Nanobody mutants against a predicted NifX-family Fe-Mo cluster-binding protein

The target was a predicted Fe-Mo cluster-binding protein of the NifX family from Sharpea, possibly one domain of it.

Target sequence: MKIAVPFENENVYSDFGSAKQFKVYNIEDQSIKSTQILDTKGIKFGALAVLLNEHDVKLVLLDEVSKGSASALKTNGIQYEEHVTGNCDSCVKEYLSREE

Starting nanobody (the binder), numbered sequentially along the chain: QVQLQESGGGLVQAGGSLRLSCAASGSIFSIFSMGWYRQAPGKEREQVAGILIDGFTSYADSVKGRFTISRDNDTVYLQMNSLKPEDTAVYYCAASVILNLETGLRKTYWGQGTQVTVSS

The predicted pose of the binder on its target:
């Protein structure tokens, strides 16, 4: 599965809808297999959910998201967790360490 | 309002190659994605290849390694190599634009289609 995080300088960028980059994590067997930086190319707001869906992202770890953008994520079958802050890699590793 | 002009289809022997092209015009907005779909008689239309505004490409399993999509601005190409009779279909160019950034609402425009026939 793929997890995305709004990304700026190794940290979670605070506003999902205006993020210029996402760090995308390819997860296999509960571990990070690879990462890539996704440039949003001027896509913003709810349209980011469309871009992330085309990249097969299933989960976003984010800090803040507008109601419109959150709705667009749900419409595109993307789950999200709010109020995630700090180093992106650490946030993803912490998420993976939580047992269902 | 977005118009798609396809070219490059035709008749080719198995193992041969064709190059399709499609130029989009009339869009006020950047084109979010472009791609190729195909439909054989009696079958549903299927995606063959796609390319996003950020250059990300995707392919149907049946064409991986044989077909290559590329994009130059608002023109998309499909290089089709090692063609097989089962590749025979009408190929449609498609382009999608984002109409509303807040919601991600998009609209897809279609070309008229170009016939590709692969003889054995």
């Amino acid at each position: 599965m793929k997890i995305a995080v709004p990304f700026e300088n190794e940290n979670v960028y605070s506003d999902f809808g205006s993020a210029k980059q996402f760090k995308v994590y390819n997860i296999e067997d509960q571990s990070i297999k690879s990462t890539q930086i996704l440039d949003t190319k001027g896509i913003k707001f709810g349209a980011l959910a469309v871009l992330l869906n085309e990249h097969d992202v299933k989960l976003v770890l984010l800090d803040e998201v507008s109601k419109g953008s959150a709705s667009a994520l749900k419409t595109n079958g993307i789950q999200y967790e709010e109020h995630v802050t700090g180093n992106c890699d650490s946030c993803v590793k912490e998420y993976l360490s939580r047992e269902e | 309002q977005v118009q798609l002009q396809e070219s490059g289809g035709g008749l080719v022997q198995a193992g041969g190659s064709l190059r399709l092209s499609c130029a989009a015009s009339g869009s006020i907005f950047s084109i979010f994605s472009m791609g190729w779909y195909r439909q054989a008689p009696g079958k549903e239309r299927e995606q063959v290849a796609g390319i996003l505004i950020d250059g990300f490409t995707s392919y149907a399993d049946s064409v991986k390694g044989r077909f290559t999509i590329s994009r130059d601005n608002d023109t998309v190409y499909l290089q089709m190599n090692s063609l097989k009779p089962e590749d025979t279909a009408v190929y449609y160019c498609a382009a999608s634009v984002i109409l509303n950034l807040e919601t991600g609402l998009r609209k897809t425009y279609w070309g008229q289609g170009t016939q590709v026939t692969v003889s054995s």

All structures and effects were computed, and none was measured experimentally.

The first mutant, D54L, replaced a binder CDR2 aspartate that hydrogen-bonded to target H55. Predicted binding was greatly reduced, and the binder could not be placed reliably. Leucine cannot make that bond and probably suited this polar spot poorly.

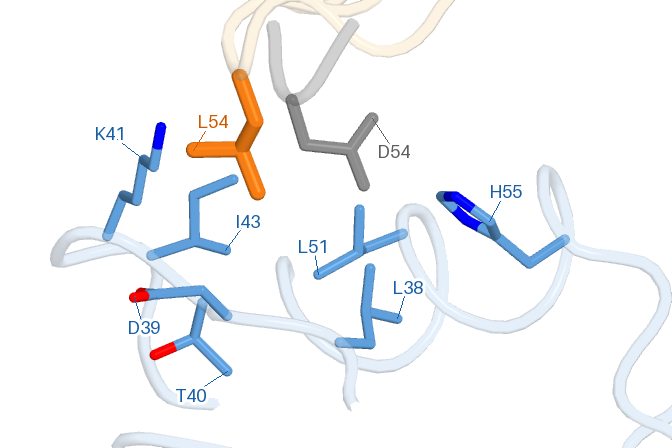
D54L, with the old side chain in gray, the new one in orange, and target residues including L38, K41 and H55 in blue. These views use one predicted model apiece and draw its polar contacts as dashes; the text counts only contacts that most of the models share.

L101M changed a CDR3 residue whose backbone hydrogen-bonded to the backbone of target G46 and A47. Predicted binding improved, and this became the working design. Methionine kept those bonds and also lay against target I43, which its long, flexible side chain probably reached more easily.

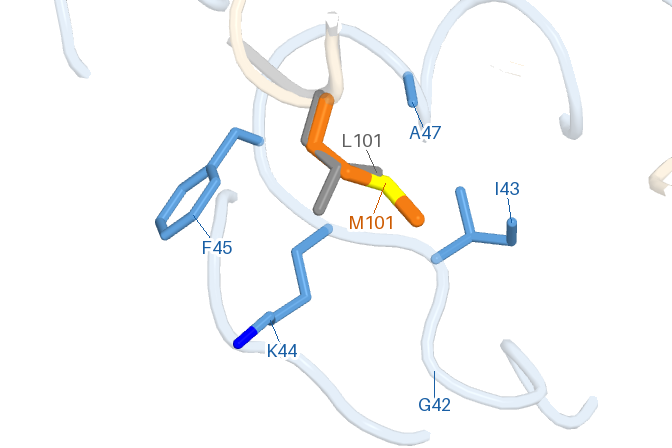
L101M beside target I43, K44 and A47.

D54E+M101S+G104E altered the partners of target H55 and I43, plus a glycine that grazed target G46, A47 and V50. Predicted binding was far weaker than for the working design. No dependable model of the complex emerged, so crowding by the glutamates and lost methionine packing were only possible causes.

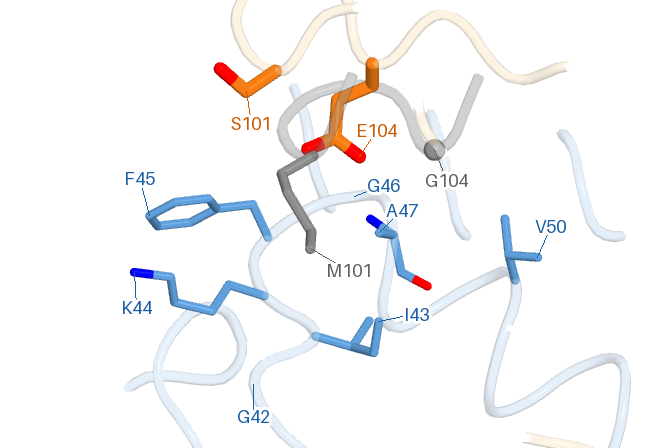
M101S and G104E, overlaid on the earlier design's pose, near target I43, G46 and V50.

In D54S+F56W+E102L, the old D54 and F56 touched target H55, while E102 rested on target F45 and made a backbone bond to G46. The predicted effect was strongly negative. The replacements kept these contacts and W56 added target E54, although binder F32 left target I43. The contacts did not explain so large a loss.

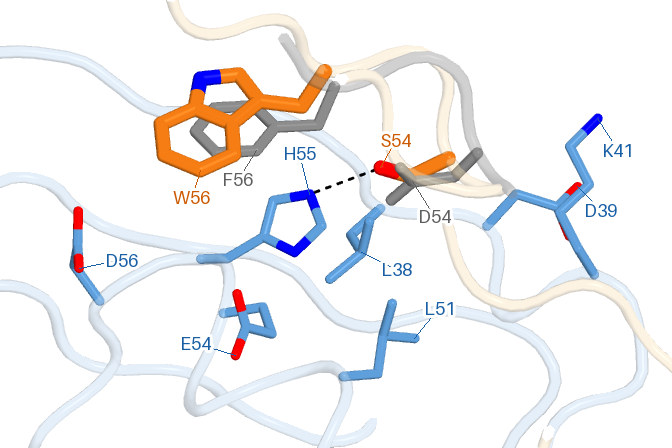
D54S and F56W around target E54 and H55.

I53V+D54F+R106I changed I53, which lay against target K41, along with D54 and R106, which touched target V50 and formed a salt bridge with target E54. Predicted binding fell sharply, leaving the binder's position uncertain. Removing two polar interactions at once may have been responsible.

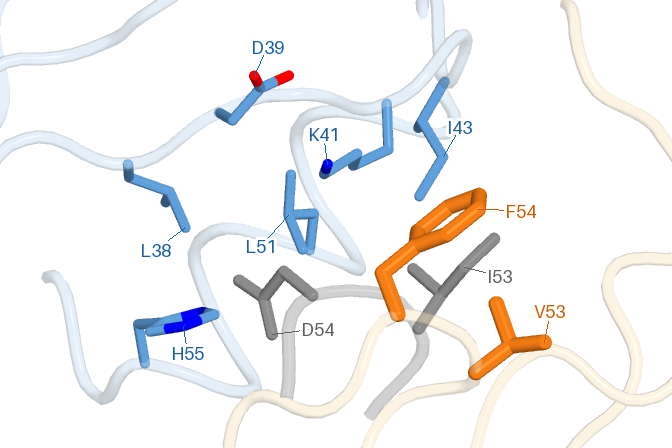
D54F and I53V near target K41 and H55.

D54N+E102D+R106H varied the side chains that met target H55, F45, V50 and E54. Predicted binding was much weaker. N54 bonded to target H55 and the D39 backbone, but D102 no longer touched target F45, and H106 kept V50 without the salt bridge. The losses, which included binder F32 on target I43, apparently outweighed the gains.

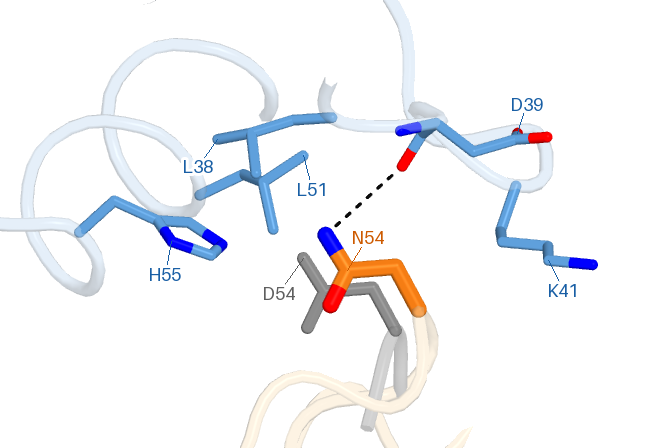
D54N near target D39 and H55.

F56Y added a hydroxyl to the ring resting on target H55. Predicted binding was essentially unchanged, and the mutation was not kept. Tyrosine made the same contact, suggesting that either ring served.

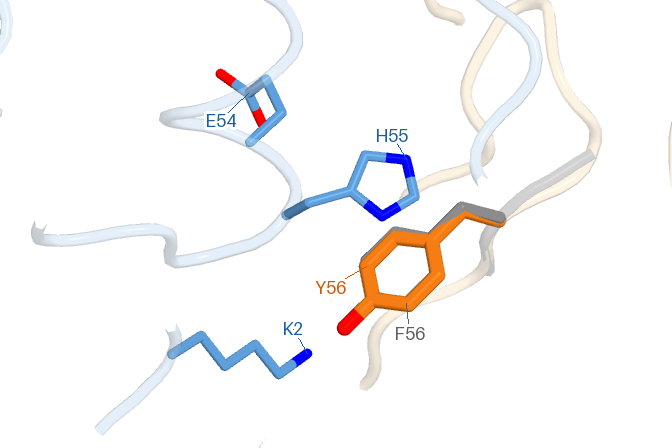
F56Y beside target K2, E54 and H55.

F32Y+D54Y+R106Y put tyrosine at two charged contact positions and at CDR1 F32, which sat against target I43, V50, L51 and E54. The predicted effect was large and negative, with no reliable binding mode. A bulky ring at binder position 54 was a plausible cause, though not an isolated one.

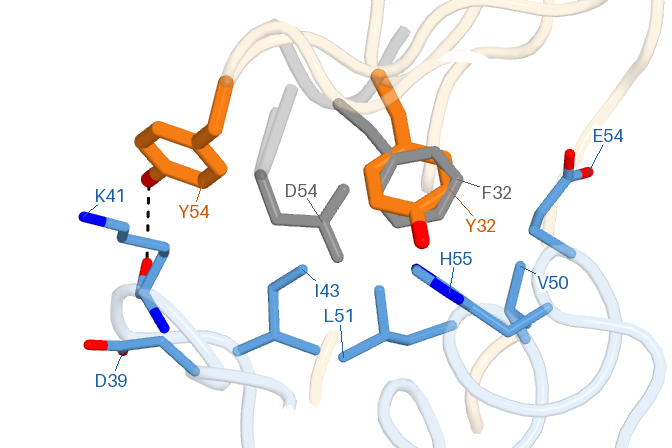
F32Y and D54Y facing target I43, V50, L51 and H55.

S30F+M101L+L105V reverted the methionine on target I43 and changed two residues with no lasting target contact. Predicted binding was greatly reduced. F30 reached target G42, but binder residues 32 and 101 both lost target I43. Uncovering that hydrophobic side chain probably contributed.

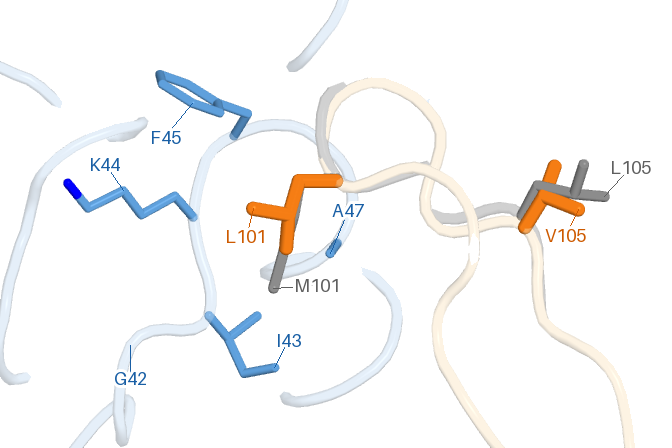
M101L and L105V with target G42 to F45.

M101V+E102H+R106K changed the CDR3 residues lying on target I43, F45 and V50, respectively. Much weaker predicted binding followed. The backbone bonds and the salt bridge to target E54 survived, but V101 touched target F45 instead of I43, and K106 lost V50. Binder F32 and I53 also shed contacts, suggesting a generally looser fit.

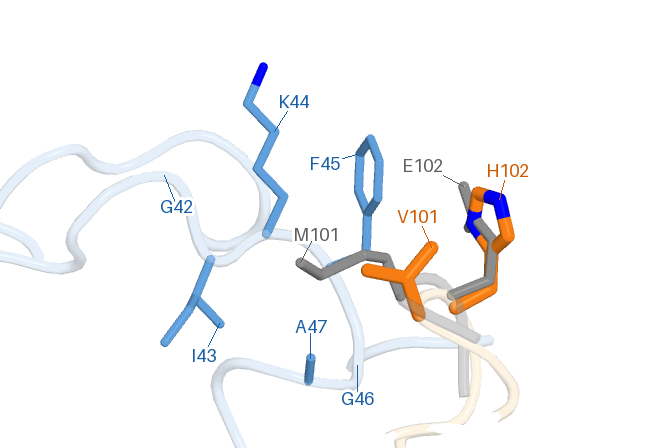
M101V and E102H near target I43, F45 and G46.

L52E+D54N+F56I replaced the leucine against target E54 and both partners of target H55. Predicted binding dropped steeply. The binder shifted, with E52 bonding to target H55 and N54 moving to target L38 and the D39 backbone. Repulsion between the new glutamate and target E54 may have driven the shift.

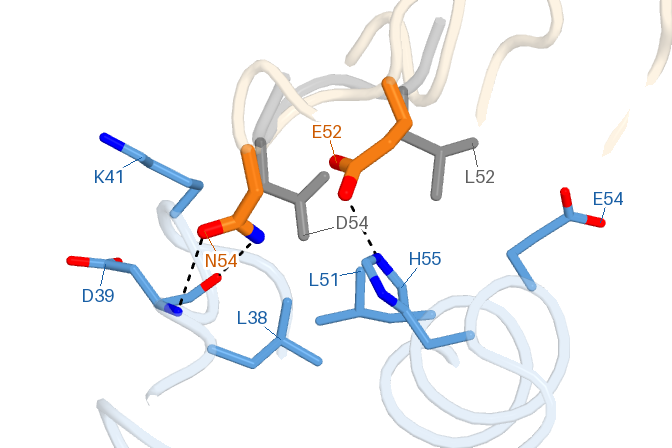
D54N and L52E near target D39, E54 and H55.

F32I+D54L+T103F altered the ring on the target's I43, V50 and L51 patch, the aspartate at target H55, and a threonine that skimmed target G46, A47 and A72. The predicted effect was strongly negative, and the binder had no trustworthy placement. D54L had done the same alone and could account for this.

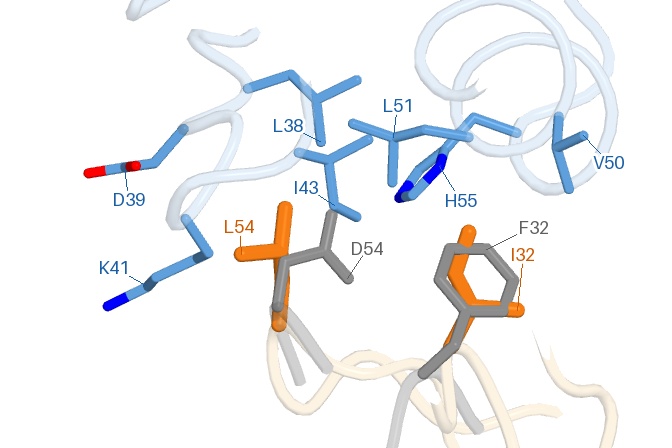
F32I and D54L near target V50, L51 and H55.

F32M+F56S+R106S removed the rings on that patch and on target H55, together with the arginine paired with target E54. Predicted binding stayed about level, and the working design was retained. M32 still covered the patch, while the serines contributed little contact. New packing by binder L52, I53 and D54 may have compensated, so neither F56 nor R106 appeared indispensable.

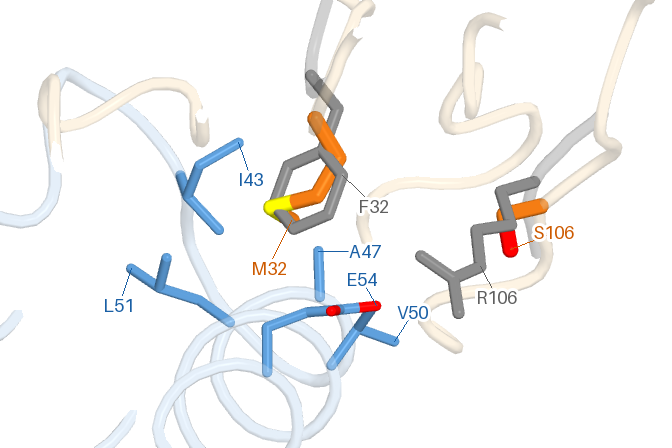
F32M and R106S with target I43, V50 and E54.

F32I+F56Y+S58K changed the same two rings and a CDR2 serine that had no stable target contact. Predicted binding was stronger, and all three mutations entered the working design. K58 formed a salt bridge with target E54 and a hydrogen bond to its backbone, Y56 bonded to target K2, and I32 touched target V50 and L51. Binder I98 also settled against target A47 and V50. The new charge pair was a likely contributor, but K58 was not tested alone.

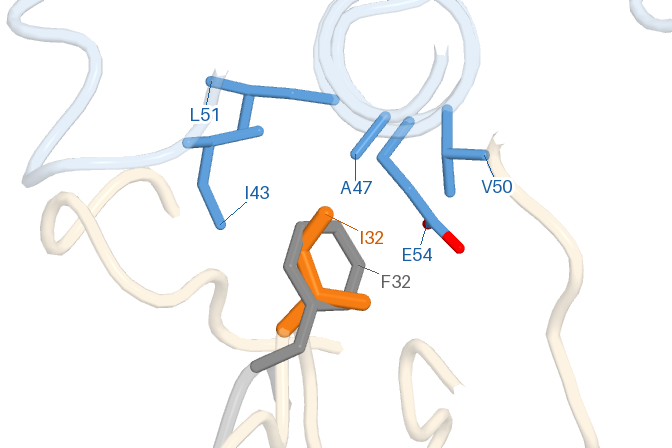
F32I beside target I43, V50 and L51.

D54S, on its own, shortened the side chain bonded to target H55. Predicted binding was reduced. Serine kept the bond, and binder S33 gained one to target E54, so the contacts did not explain the decline. Aspartate's negative charge may have mattered, given the nearby target K41.

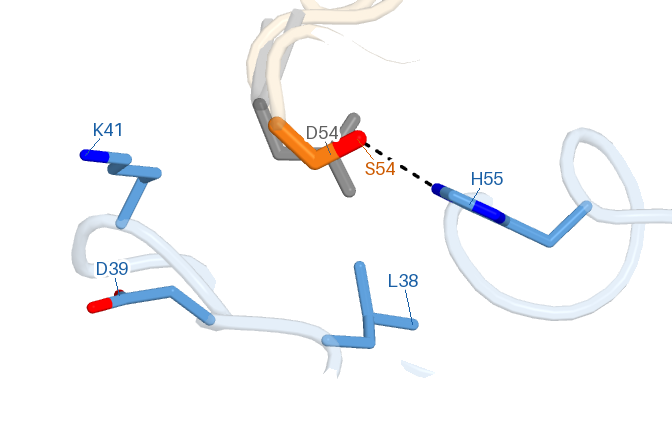
D54S near target K41 and H55.

L52V+S96R+R106F changed three residues around target E54: L52 touched it and target H55, S96 only brushed it, and R106 formed a salt bridge with it. The predicted effect was positive, and this became the working design. R96 took over the salt bridge, V52 stayed against target E54, binder S33 bonded to it, and F106 lay on target V50. Supplying the charge from position 96 may have freed position 106 for a hydrophobic ring.

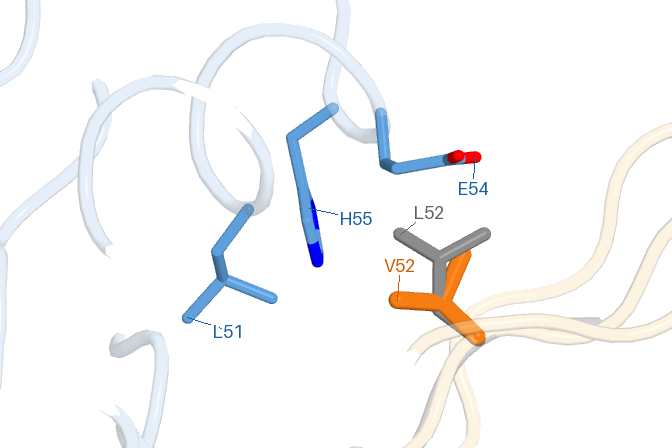
L52V beside target L51, E54 and H55.

V52L+R96S+M101L reverted two residues on target E54 and the methionine, which by then touched target I43, K44 and A47. Predicted binding weakened. L52 regained target H55, but the R96 salt bridge and S33 bond disappeared, L101 kept only its backbone bonds, and binder I32 left target I43. Both the polar and the packing losses probably counted.

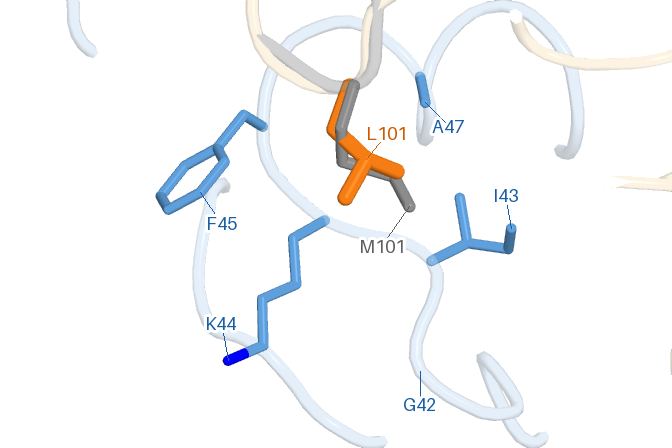
M101L near target I43, K44 and A47.

E102D shortened the side chain resting on target F45. Predicted binding was about the same, and E102 stayed. Aspartate lost that contact but kept the backbone bond to target G46, which was perhaps the more important interaction.

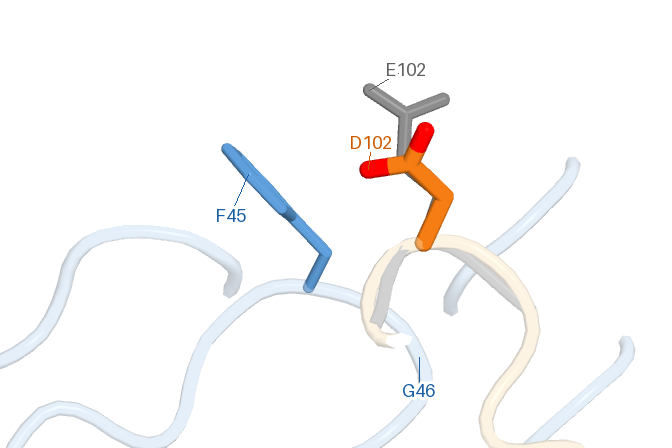
E102D beside target F45 and G46.

Y56F removed the hydroxyl bonded to target K2. The predicted effect was roughly neutral, and Y56 was retained. The ring still lay on target H55, suggesting that the hydrogen bond added little.

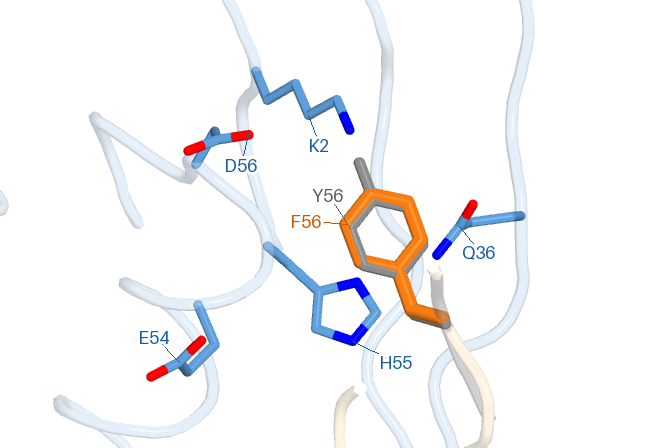
Y56F near target K2 and H55.

The best design overall was F32I+L52V+F56Y+S58K+S96R+L101M+R106F, with a confidently modelled interface and far stronger predicted binding than the starting nanobody.

Final sequence: QVQLQESGGGLVQAGGSLRLSCAASGSIFSIISMGWYRQAPGKEREQVAGIVIDGYTKYADSVKGRFTISRDNDTVYLQMNSLKPEDTAVYYCAARVILNMETGLFKTYWGQGTQVTVSS

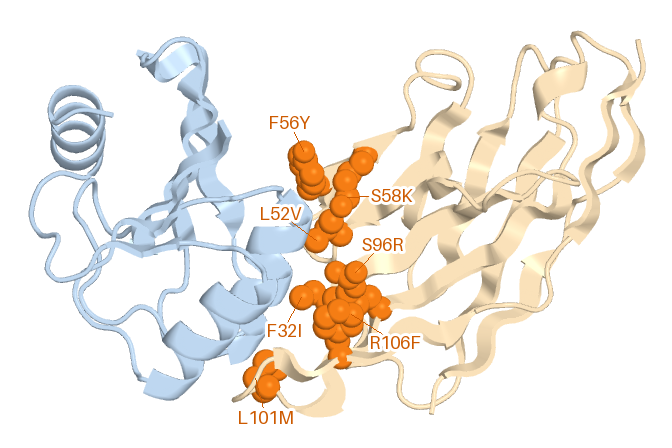
The final complex, with the target in pale blue, the binder in pale orange and the mutated side chains as orange spheres.

The predictions favored a binder that covered the target's hydrophobic I43, A47, V50 and L51 while pairing with its polar E54 and H55. Single mutations supported two binder residues most directly: methionine at 101, reaching target I43, and aspartate at 54, bonding to target H55. The backbone of binder residues 101 and 102 held target G46 and A47, and hydrophobic side chains at 32, 98 and 106 completed the cover. Combined mutations favored positive charges at binder 58 and 96 around target E54, supported by S33 and a nonpolar residue at 52. Binder position 56 accepted phenylalanine or tyrosine, and 102 accepted either acid.

The predictions argued against replacing binder M101 with shorter side chains and, less directly, against placing an acid beside target E54. Above all, they argued against replacing binder D54: every mutant that did so had weaker predicted binding, and those with a hydrophobic or longer side chain there could not be placed reliably on the target.